Nanobody mutations against an Aureispira lipoprotein

A histidine on a helix sits in the middle of this site, among hydrophobic side chains and next to a loop carrying glutamates and prolines. The target is a lipoprotein from an unclassified Aureispira, possibly just one domain of it, and the binder is a nanobody. All structures and binding outcomes here come from computation, not measurement.

Target sequence: MFKSIKTRKRFLIGILSLFTIISCTNTNSDSKPCKYKPPVAIFEGIDRFSNHSFEVTGQDAVERVFIPKMNMTIELYQSGCDFLQQEYRILLEEAYPLNTPAEVCALHISNIFLILAGEAPEKLGLFQQWAAAIQAAAKSFKYNEKILLKGTAIHAQIDKTHQTESAMLSIIFSQ

Starting nanobody: QVQLQESGGGLVQAGGSLRLSCAASGNIFSLLDVGWYRQAPGKEREFVAAIFIDGRTSYADSVKGRFTISRDNAKNTVYLQMNSLKPEDTAVYYCASFFGGYWGQGTQVTVSS

Co-folded model of the target and the binder:
Amino acid sequence: MFKSIKTRKRFLIGILSLFTIISCTNTNSDSKPCKYKPPVAIFEGIDRFSNHSFEVTGQDAVERVFIPKMNMTIELYQSGCDFLQQEYRILLEEAYPLNTPAEVCALHISNIFLILAGEAPEKLGLFQQWAAAIQAAAKSFKYNEKILLKGTAIHAQIDKTHQTESAMLSIIFSQ
Amino acid sequence: QVQLQESGGGLVQAGGSLRLSCAASGNIFSLLDVGWYRQAPGKEREFVAAIFIDGRTSYADSVKGRFTISRDNAKNTVYLQMNSLKPEDTAVYYCASFFGGYWGQGTQVTVSS
Repeated sequence: MFKSIKTRKRFLIGILSLFTIISCTNTNSDSKPCKYKPPVAIFEGIDRFSNHSFEVTGQDAVERVFIPKMNMTIELYQSGCDFLQQEYRILLEEAYPLNTPAEVCALHISNIFLILAGEAPEKLGLFQQWAAAIQAAAKSFKYNEKILLKGTAIHAQIDKTHQTESAMLSIIFSQ
Repeated sequence: QVQLQESGGGLVQAGGSLRLSCAASGNIFSLLDVGWYRQAPGKEREFVAAIFIDGRTSYADSVKGRFTISRDNAKNTVYLQMNSLKPEDTAVYYCASFFGGYWGQGTQVTVSS
């Protein structure tokens, strides 16, 4: 469940709350208990979006959504058994050249998140807090390297491991 | 589908200036993050400059201080002002819309020594 984005000071604290909300009590259907509950859909029930799907396998989930205003498909990979991870994959028509600075990718991702927050503020308002954290850390990003987002316990990584044929921009959040 | 059109390339003497323009069709350009890239013969396409919807900019080290990226939202156009041009700046210059990963067809810039 997302918090309101009225207060920027609260927003930085709220990043920890986003993972806490996702990581409720550790119960699942397999033979050994996970620390956290299975992932839940983030993009469900947003009338402005289309082609939504959410598929759970054990403690892993893949969510897909199309944002018509941006002509953009987002895939979200979540895992939450003993630690929390979210990977946002933004599908592109063509891959970015390999020499694109990580700062440029970070700033673009932050603008995508700001637009998501604006399109569905009741469900996605906390993406404004993600955008602010990414912007504040933009110069610190190096591809495939975790950085700690200031004022949080959350690491972020811009992943570019298969770039020559990949047409996607990837950011991974982990705790 | 977004289509991008670059213009303003040409032949210029070293030390000279050019201004490139990037216009988009079929979309709301003012909502896009835009970059300029270039490709010299026999080299990979490389990043030059970017401007974001909030007005922030980023530059490759090789062009910082000589090139300026800007946006005119009223004209839905992004510009690359290139000053103090060097023969090493000779390339086909491409604009890119980062939303969706769309590219223009390029404009040739040739800097003679």

Numbering runs sequentially along each chain rather than following an antibody scheme. In the starting model, the target's His108 meets the nanobody's Asp33, Phe52, Phe98 and Phe99, while the nanobody's framework lies along the target loop from Glu94 to Pro101. Each design makes one mutation in the parent, meaning the best design so far.

1. L31N replaces the nanobody's Leu31, a CDR1 residue with no consistent target contact. The design is predicted to bind much worse, and the mutation is dropped. No reliable bound arrangement emerges, so contacts cannot explain the loss. Possibly the leucine supports the shape of CDR1 in a way polar asparagine cannot.

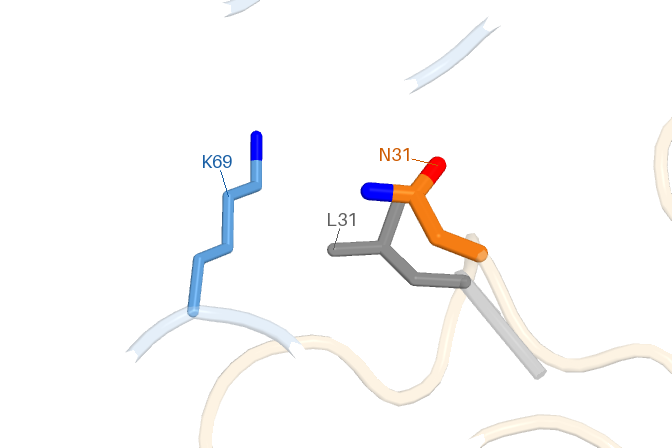
L31N near target Lys69, with the old side chain in gray, the new one in orange and the target in blue. In every panel, a dashed line is a polar contact in that particular model; a bond that most other predictions lack is treated as absent in the text.

2. D33Y changes the nanobody's Asp33 in CDR1, which rests against target His108 and Asn111 and hydrogen bonds to both. Computed binding goes down sharply, so aspartate stays. The model cannot place this variant with confidence. A short carboxylate suits those polar partners, and a bulky ring probably cannot reproduce its geometry.

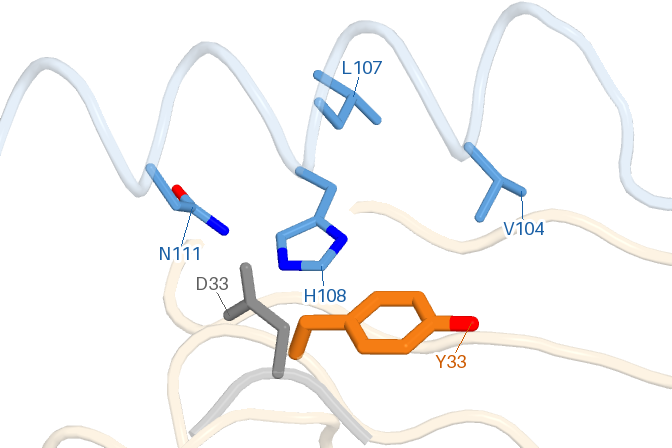
D33Y with target Val104, Leu107, His108 and Asn111.

3. V34M alters the next CDR1 residue, Val34, which makes no lasting contact with the target. The calculation disfavors it, and the parent stands. Methionine does not engage the target either. Nanobody Leu31 picks up target Lys69, but Phe47 loses its backbone hydrogen bond to target Asn99, and Ala50 comes off target Val104. The effect looks indirect, perhaps through altered packing inside the nanobody.

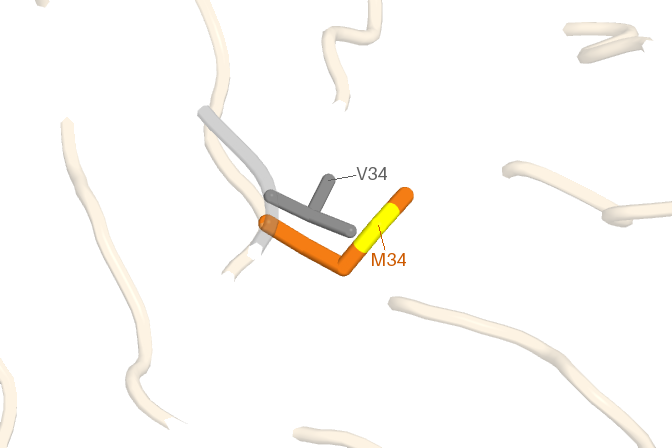
V34M, with no target residue near enough to be drawn.

4. F98V is in CDR3, where Phe98 lies against target Tyr96, Val104 and His108 and makes backbone hydrogen bonds with Tyr96 and His108. This is predicted to weaken binding greatly and is not kept. Valine touches only His108, without those hydrogen bonds. Other contacts go too, including nanobody Arg45 on target Pro97 and nanobody Tyr102's hydrogen bond to target Asn71. The ring likely fills a space between loop and helix that valine cannot span.

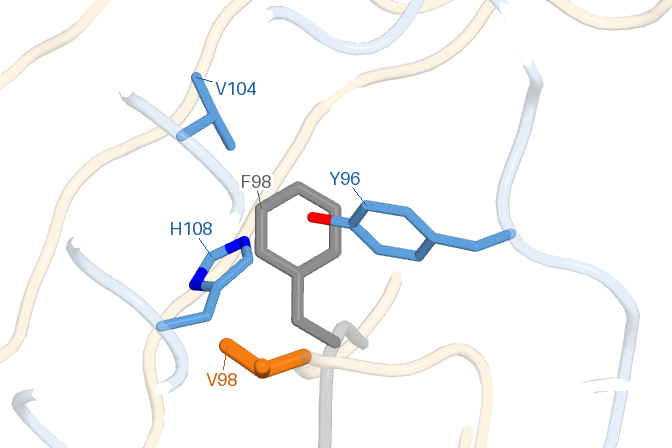
F98V with target Tyr96, Val104 and His108.

5. G101A adds a methyl group at CDR3 Gly101, whose backbone hydrogen bonds to the backbone of target Glu94. The design is strongly disfavored by the calculation, so glycine remains. Alanine only grazes target Glu93, and the nanobody shifts on the target, with Asp33 losing His108 and Ile53 losing Asn111. Losing the backbone bond without a substitute may be what unsettles the complex.

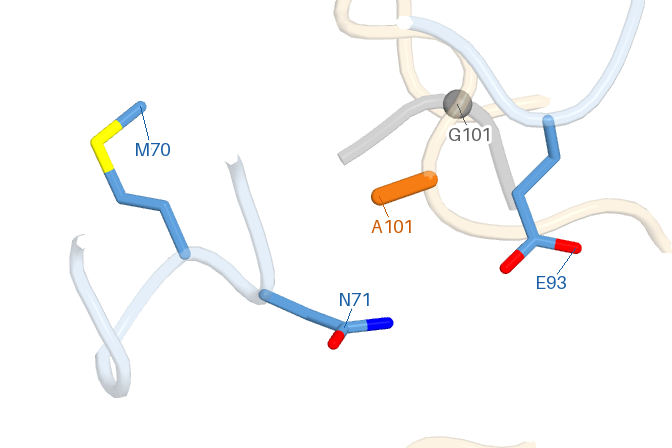
G101A with target Met70, Asn71 and Glu93, the old binder superimposed on the new pose.

6. F52L removes the ring of CDR2 Phe52, which covers target Val104, Leu107 and His108. The variant is predicted to bind far worse and is set aside. There is no dependable model of its complex to inspect. Since leucine is also hydrophobic, a reasonable inference is that this stretch of helix needs the breadth of a flat ring.

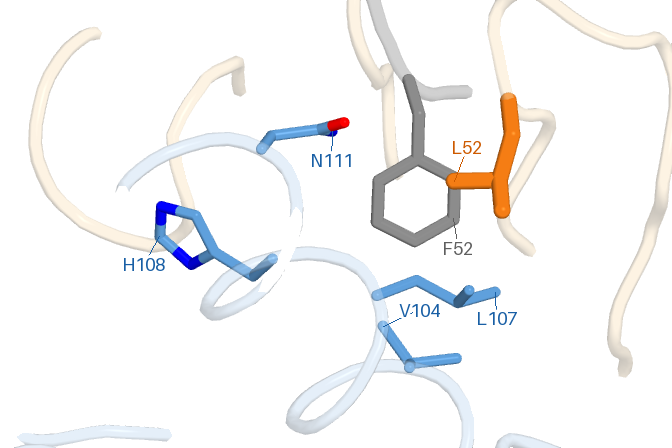
F52L with target Val104, Leu107, His108 and Asn111.

7. S58V changes CDR2 Ser58, which only brushes target Glu103 and Val104. Computed binding goes up, and this design becomes the parent. Valine now sits properly against both residues. Its methyl groups suit Val104 and the carbon portion of the glutamate, so it probably fills room that the small, polar serine leaves open.

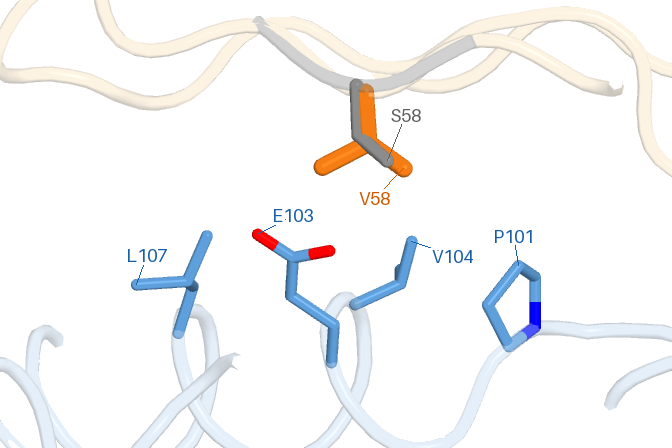
S58V with target Pro101, Glu103, Val104 and Leu107.

8. F29Y adds a hydroxyl to CDR1 Phe29, which has no settled contact with the target. The mutation is predicted to strengthen binding and joins S58V in the parent. Tyrosine lies against target Lys69, Met70 and Ile115. Nanobody Asp54 also gains a hydrogen bond to target Gln135, and the Gly101 backbone bond to target Glu94 is regained. A ring with a polar tip plausibly suits this partly hydrophobic, partly charged patch, although the contacts do not show why the hydroxyl brings it into place.

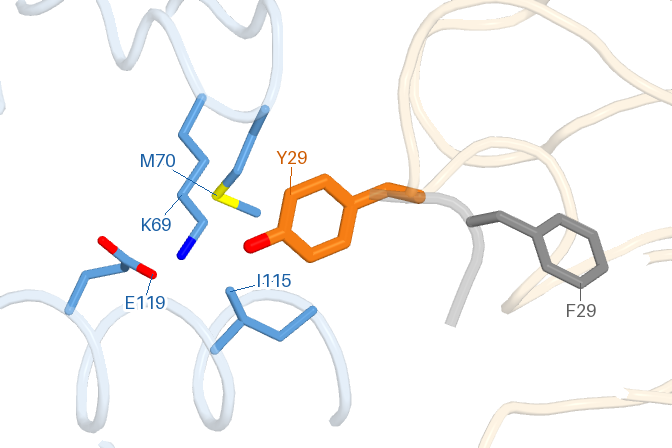
F29Y with target Lys69, Met70, Ile115 and Glu119.

9. G101T returns to nanobody Gly101 and its backbone bond with target Glu94. Computed binding is essentially unchanged, and the parent keeps glycine. Threonine hydrogen bonds to the Glu94 backbone and leans on target Tyr96. Nanobody Arg56 gains a bond to the backbone of target Gln135, while Asp54 loses its bond to that residue and Ala50 and Trp103 each lose packing. Keeping a link to Glu94 may be why threonine fares better than alanine, though the two have different parents.

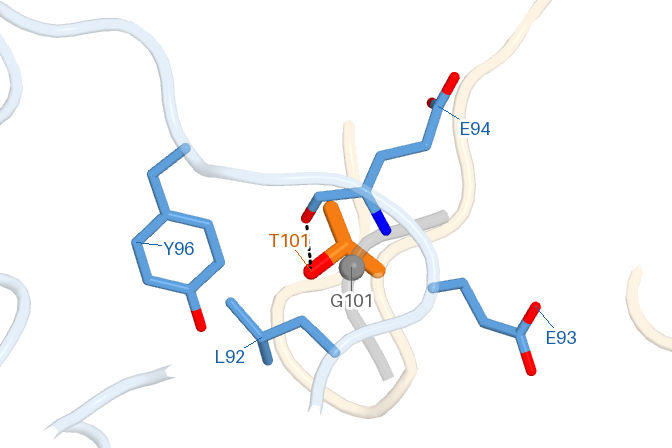
G101T with target Leu92, Glu93, Glu94 and Tyr96.

10. A50K puts a long, charged side chain at CDR2 Ala50, which touches target Val104. Predicted binding drops steeply, so alanine is retained. Lysine still touches Val104 and adds a hydrogen bond to target Tyr96, and nanobody Arg56 bonds to the Gln135 backbone. However, nanobody Asp33 loses target Asn111, and Arg45 loses target Pro97. Crowding and the cost of burying a charge probably outweigh the new bonds.

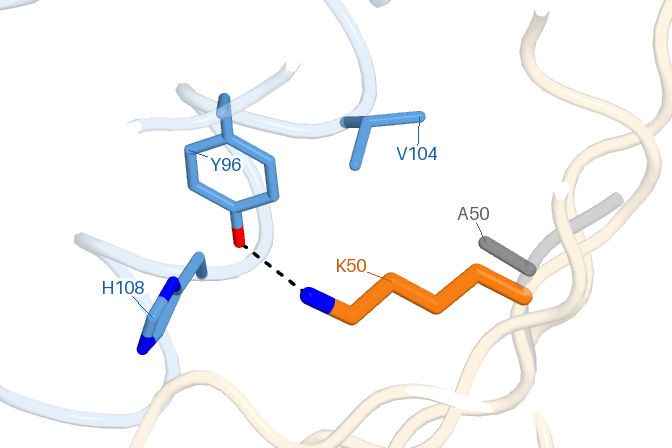
A50K with target Tyr96, Val104 and His108.

11. R56Q removes the charge of CDR2 Arg56, which lies along target Leu107 and Gln135. The calculation sees little difference, and the parent carries on. Glutamine keeps the Leu107 contact and gives up Gln135. This suggests that neither the positive charge nor the longer reach contributes much here.

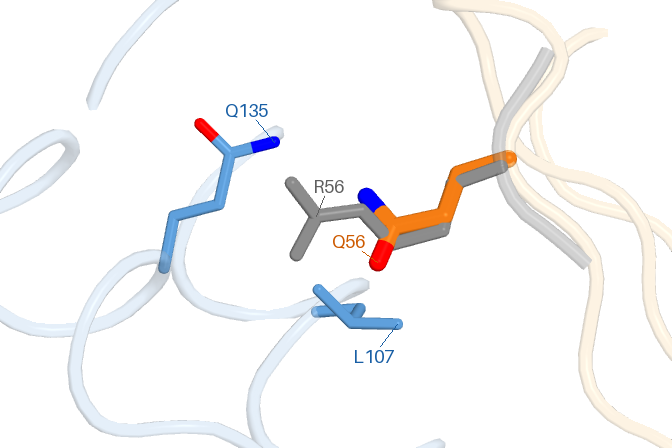
R56Q with target Leu107 and Gln135.

12. F98I tries isoleucine in place of nanobody Phe98, the ring against target Tyr96, Val104 and His108. It is predicted to bind much worse and is not carried forward. Isoleucine touches target Leu92, Tyr96, His108 and Ile112, but misses Val104 and lacks the backbone hydrogen bonds. Nanobody Arg45 again loses Pro97, Phe99 loses His108, and Gly100 loses its backbone bond to target Glu93. Together with valine, this suggests that a branched side chain cannot hold CDR3 as the ring does, even when it finds hydrophobic neighbors.

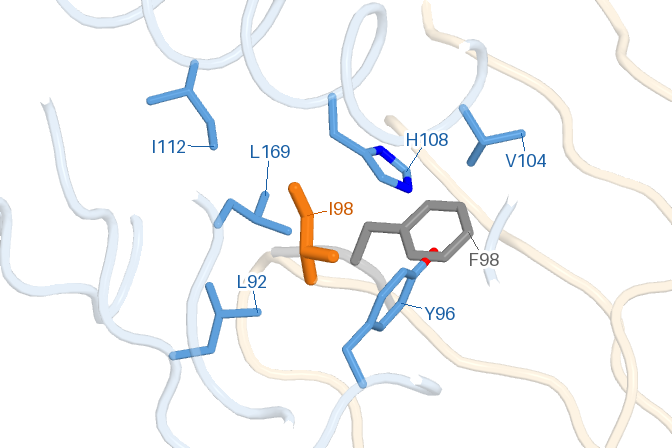
F98I with target Leu92, Tyr96, Val104, His108, Ile112 and Leu169.

13. F99I changes the adjacent CDR3 ring, Phe99, which contacts target Met70, Met72, His108 and Ile115. Computed binding goes down by a wide margin, leaving the parent in place. Isoleucine keeps only Met70 and Ile115, and nanobody Asp33 and Phe52 both lose His108 as well. A new hydrogen bond from nanobody Tyr29 to target Glu119 does not compensate. The phenylalanine appears to bridge the methionines and the histidine, helping its neighbors stay seated.

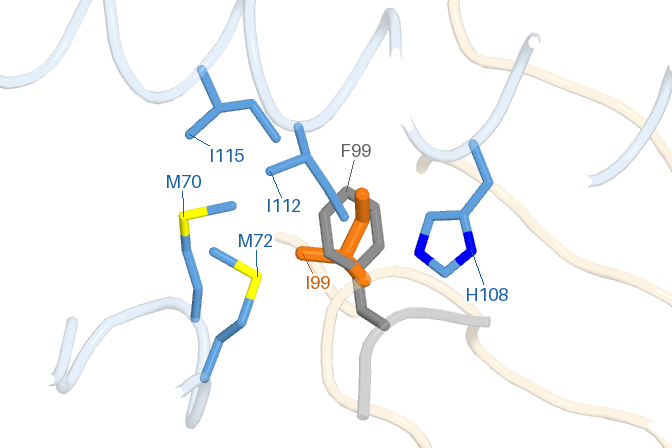
F99I with target Met70, Met72, His108, Ile112 and Ile115.

14. I53L moves the branch point of CDR2 Ile53, which rests on target Asn111. The design is predicted to bind about as well as the parent, which keeps isoleucine. Leucine makes the same contact, and the bond from nanobody Tyr29 to target Glu119 appears here too, without a clear benefit. This spot seems indifferent to the exact shape of these two side chains.

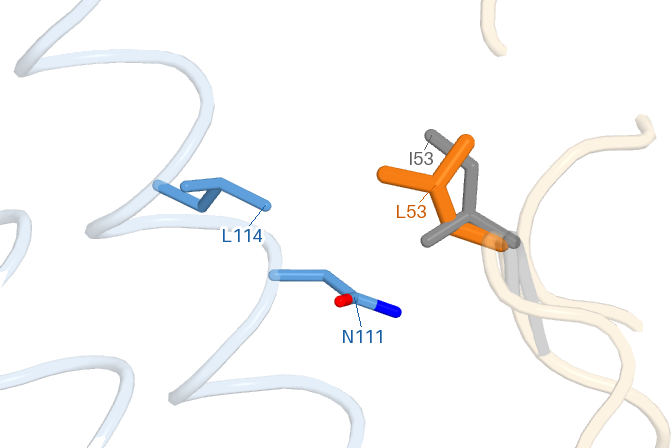
I53L with target Asn111 and Leu114.

15. G101K places lysine at nanobody Gly101, the backbone partner of target Glu94. It is disfavored by the calculation, and glycine stays. Lysine forms a salt bridge with target Glu93 and contacts target Asn71, hydrogen bonding to its backbone. But the Glu94 bond is gone, nanobody Phe98 loses its backbone hydrogen bonds, and Tyr29 leaves target Met70. The new interactions may only partly repay that disruption. Of the replacements tried here, only threonine keeps a bond to Glu94, and only threonine holds level.

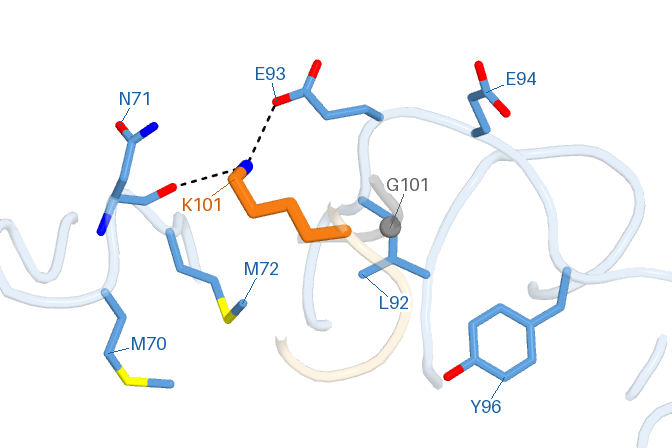
G101K with target Met70, Asn71, Met72, Leu92, Glu93, Glu94 and Tyr96.

The best design overall is design 8, carrying F29Y and S58V. It is predicted to bind much better than the starting nanobody, and its interface is modelled with confidence.

Final nanobody: QVQLQESGGGLVQAGGSLRLSCAASGNIYSLLDVGWYRQAPGKEREFVAAIFIDGRTVYADSVKGRFTISRDNAKNTVYLQMNSLKPEDTAVYYCASFFGGYWGQGTQVTVSS

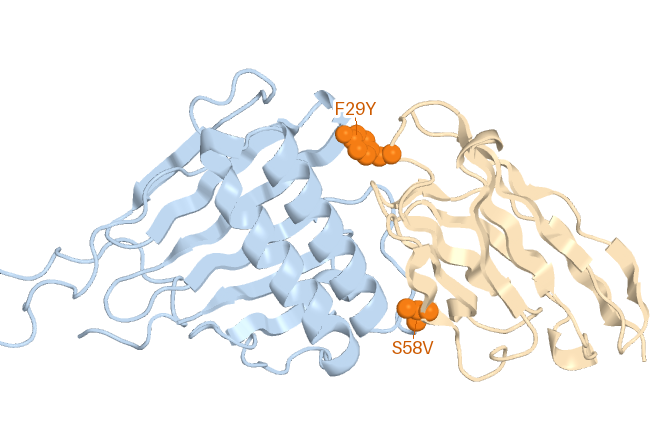
The whole final complex, with the target in pale blue, the nanobody in pale orange and the changed side chains at positions 29 and 58 as orange spheres.

For this target, the predictions favor surrounding His108 with the nanobody's aromatic Phe52, Phe98 and Phe99, plus a short, polar Asp33 that bonds to target His108 and Asn111. Around that core, they favor Tyr29 against target Lys69, Met70 and Ile115, and a compact hydrophobic Val58 against target Glu103 and Val104. Nanobody position 50 does best small, and position 101 with glycine or threonine bonded to the target's Glu94 backbone. Framework Tyr37, Arg45, Phe47 and Trp103 line the target loop, though none is tested by mutation. Leucine at nanobody position 53 and glutamine at 56 are tolerated.

The predictions argue against swapping the core rings for branched side chains, adding bulk at nanobody positions 33 or 50, and gaining a salt bridge at the expense of CDR3's backbone bonds. They also favor keeping the nanobody's Leu31 and Val34, where the mutations tried lower computed binding even though neither residue steadily touches the target.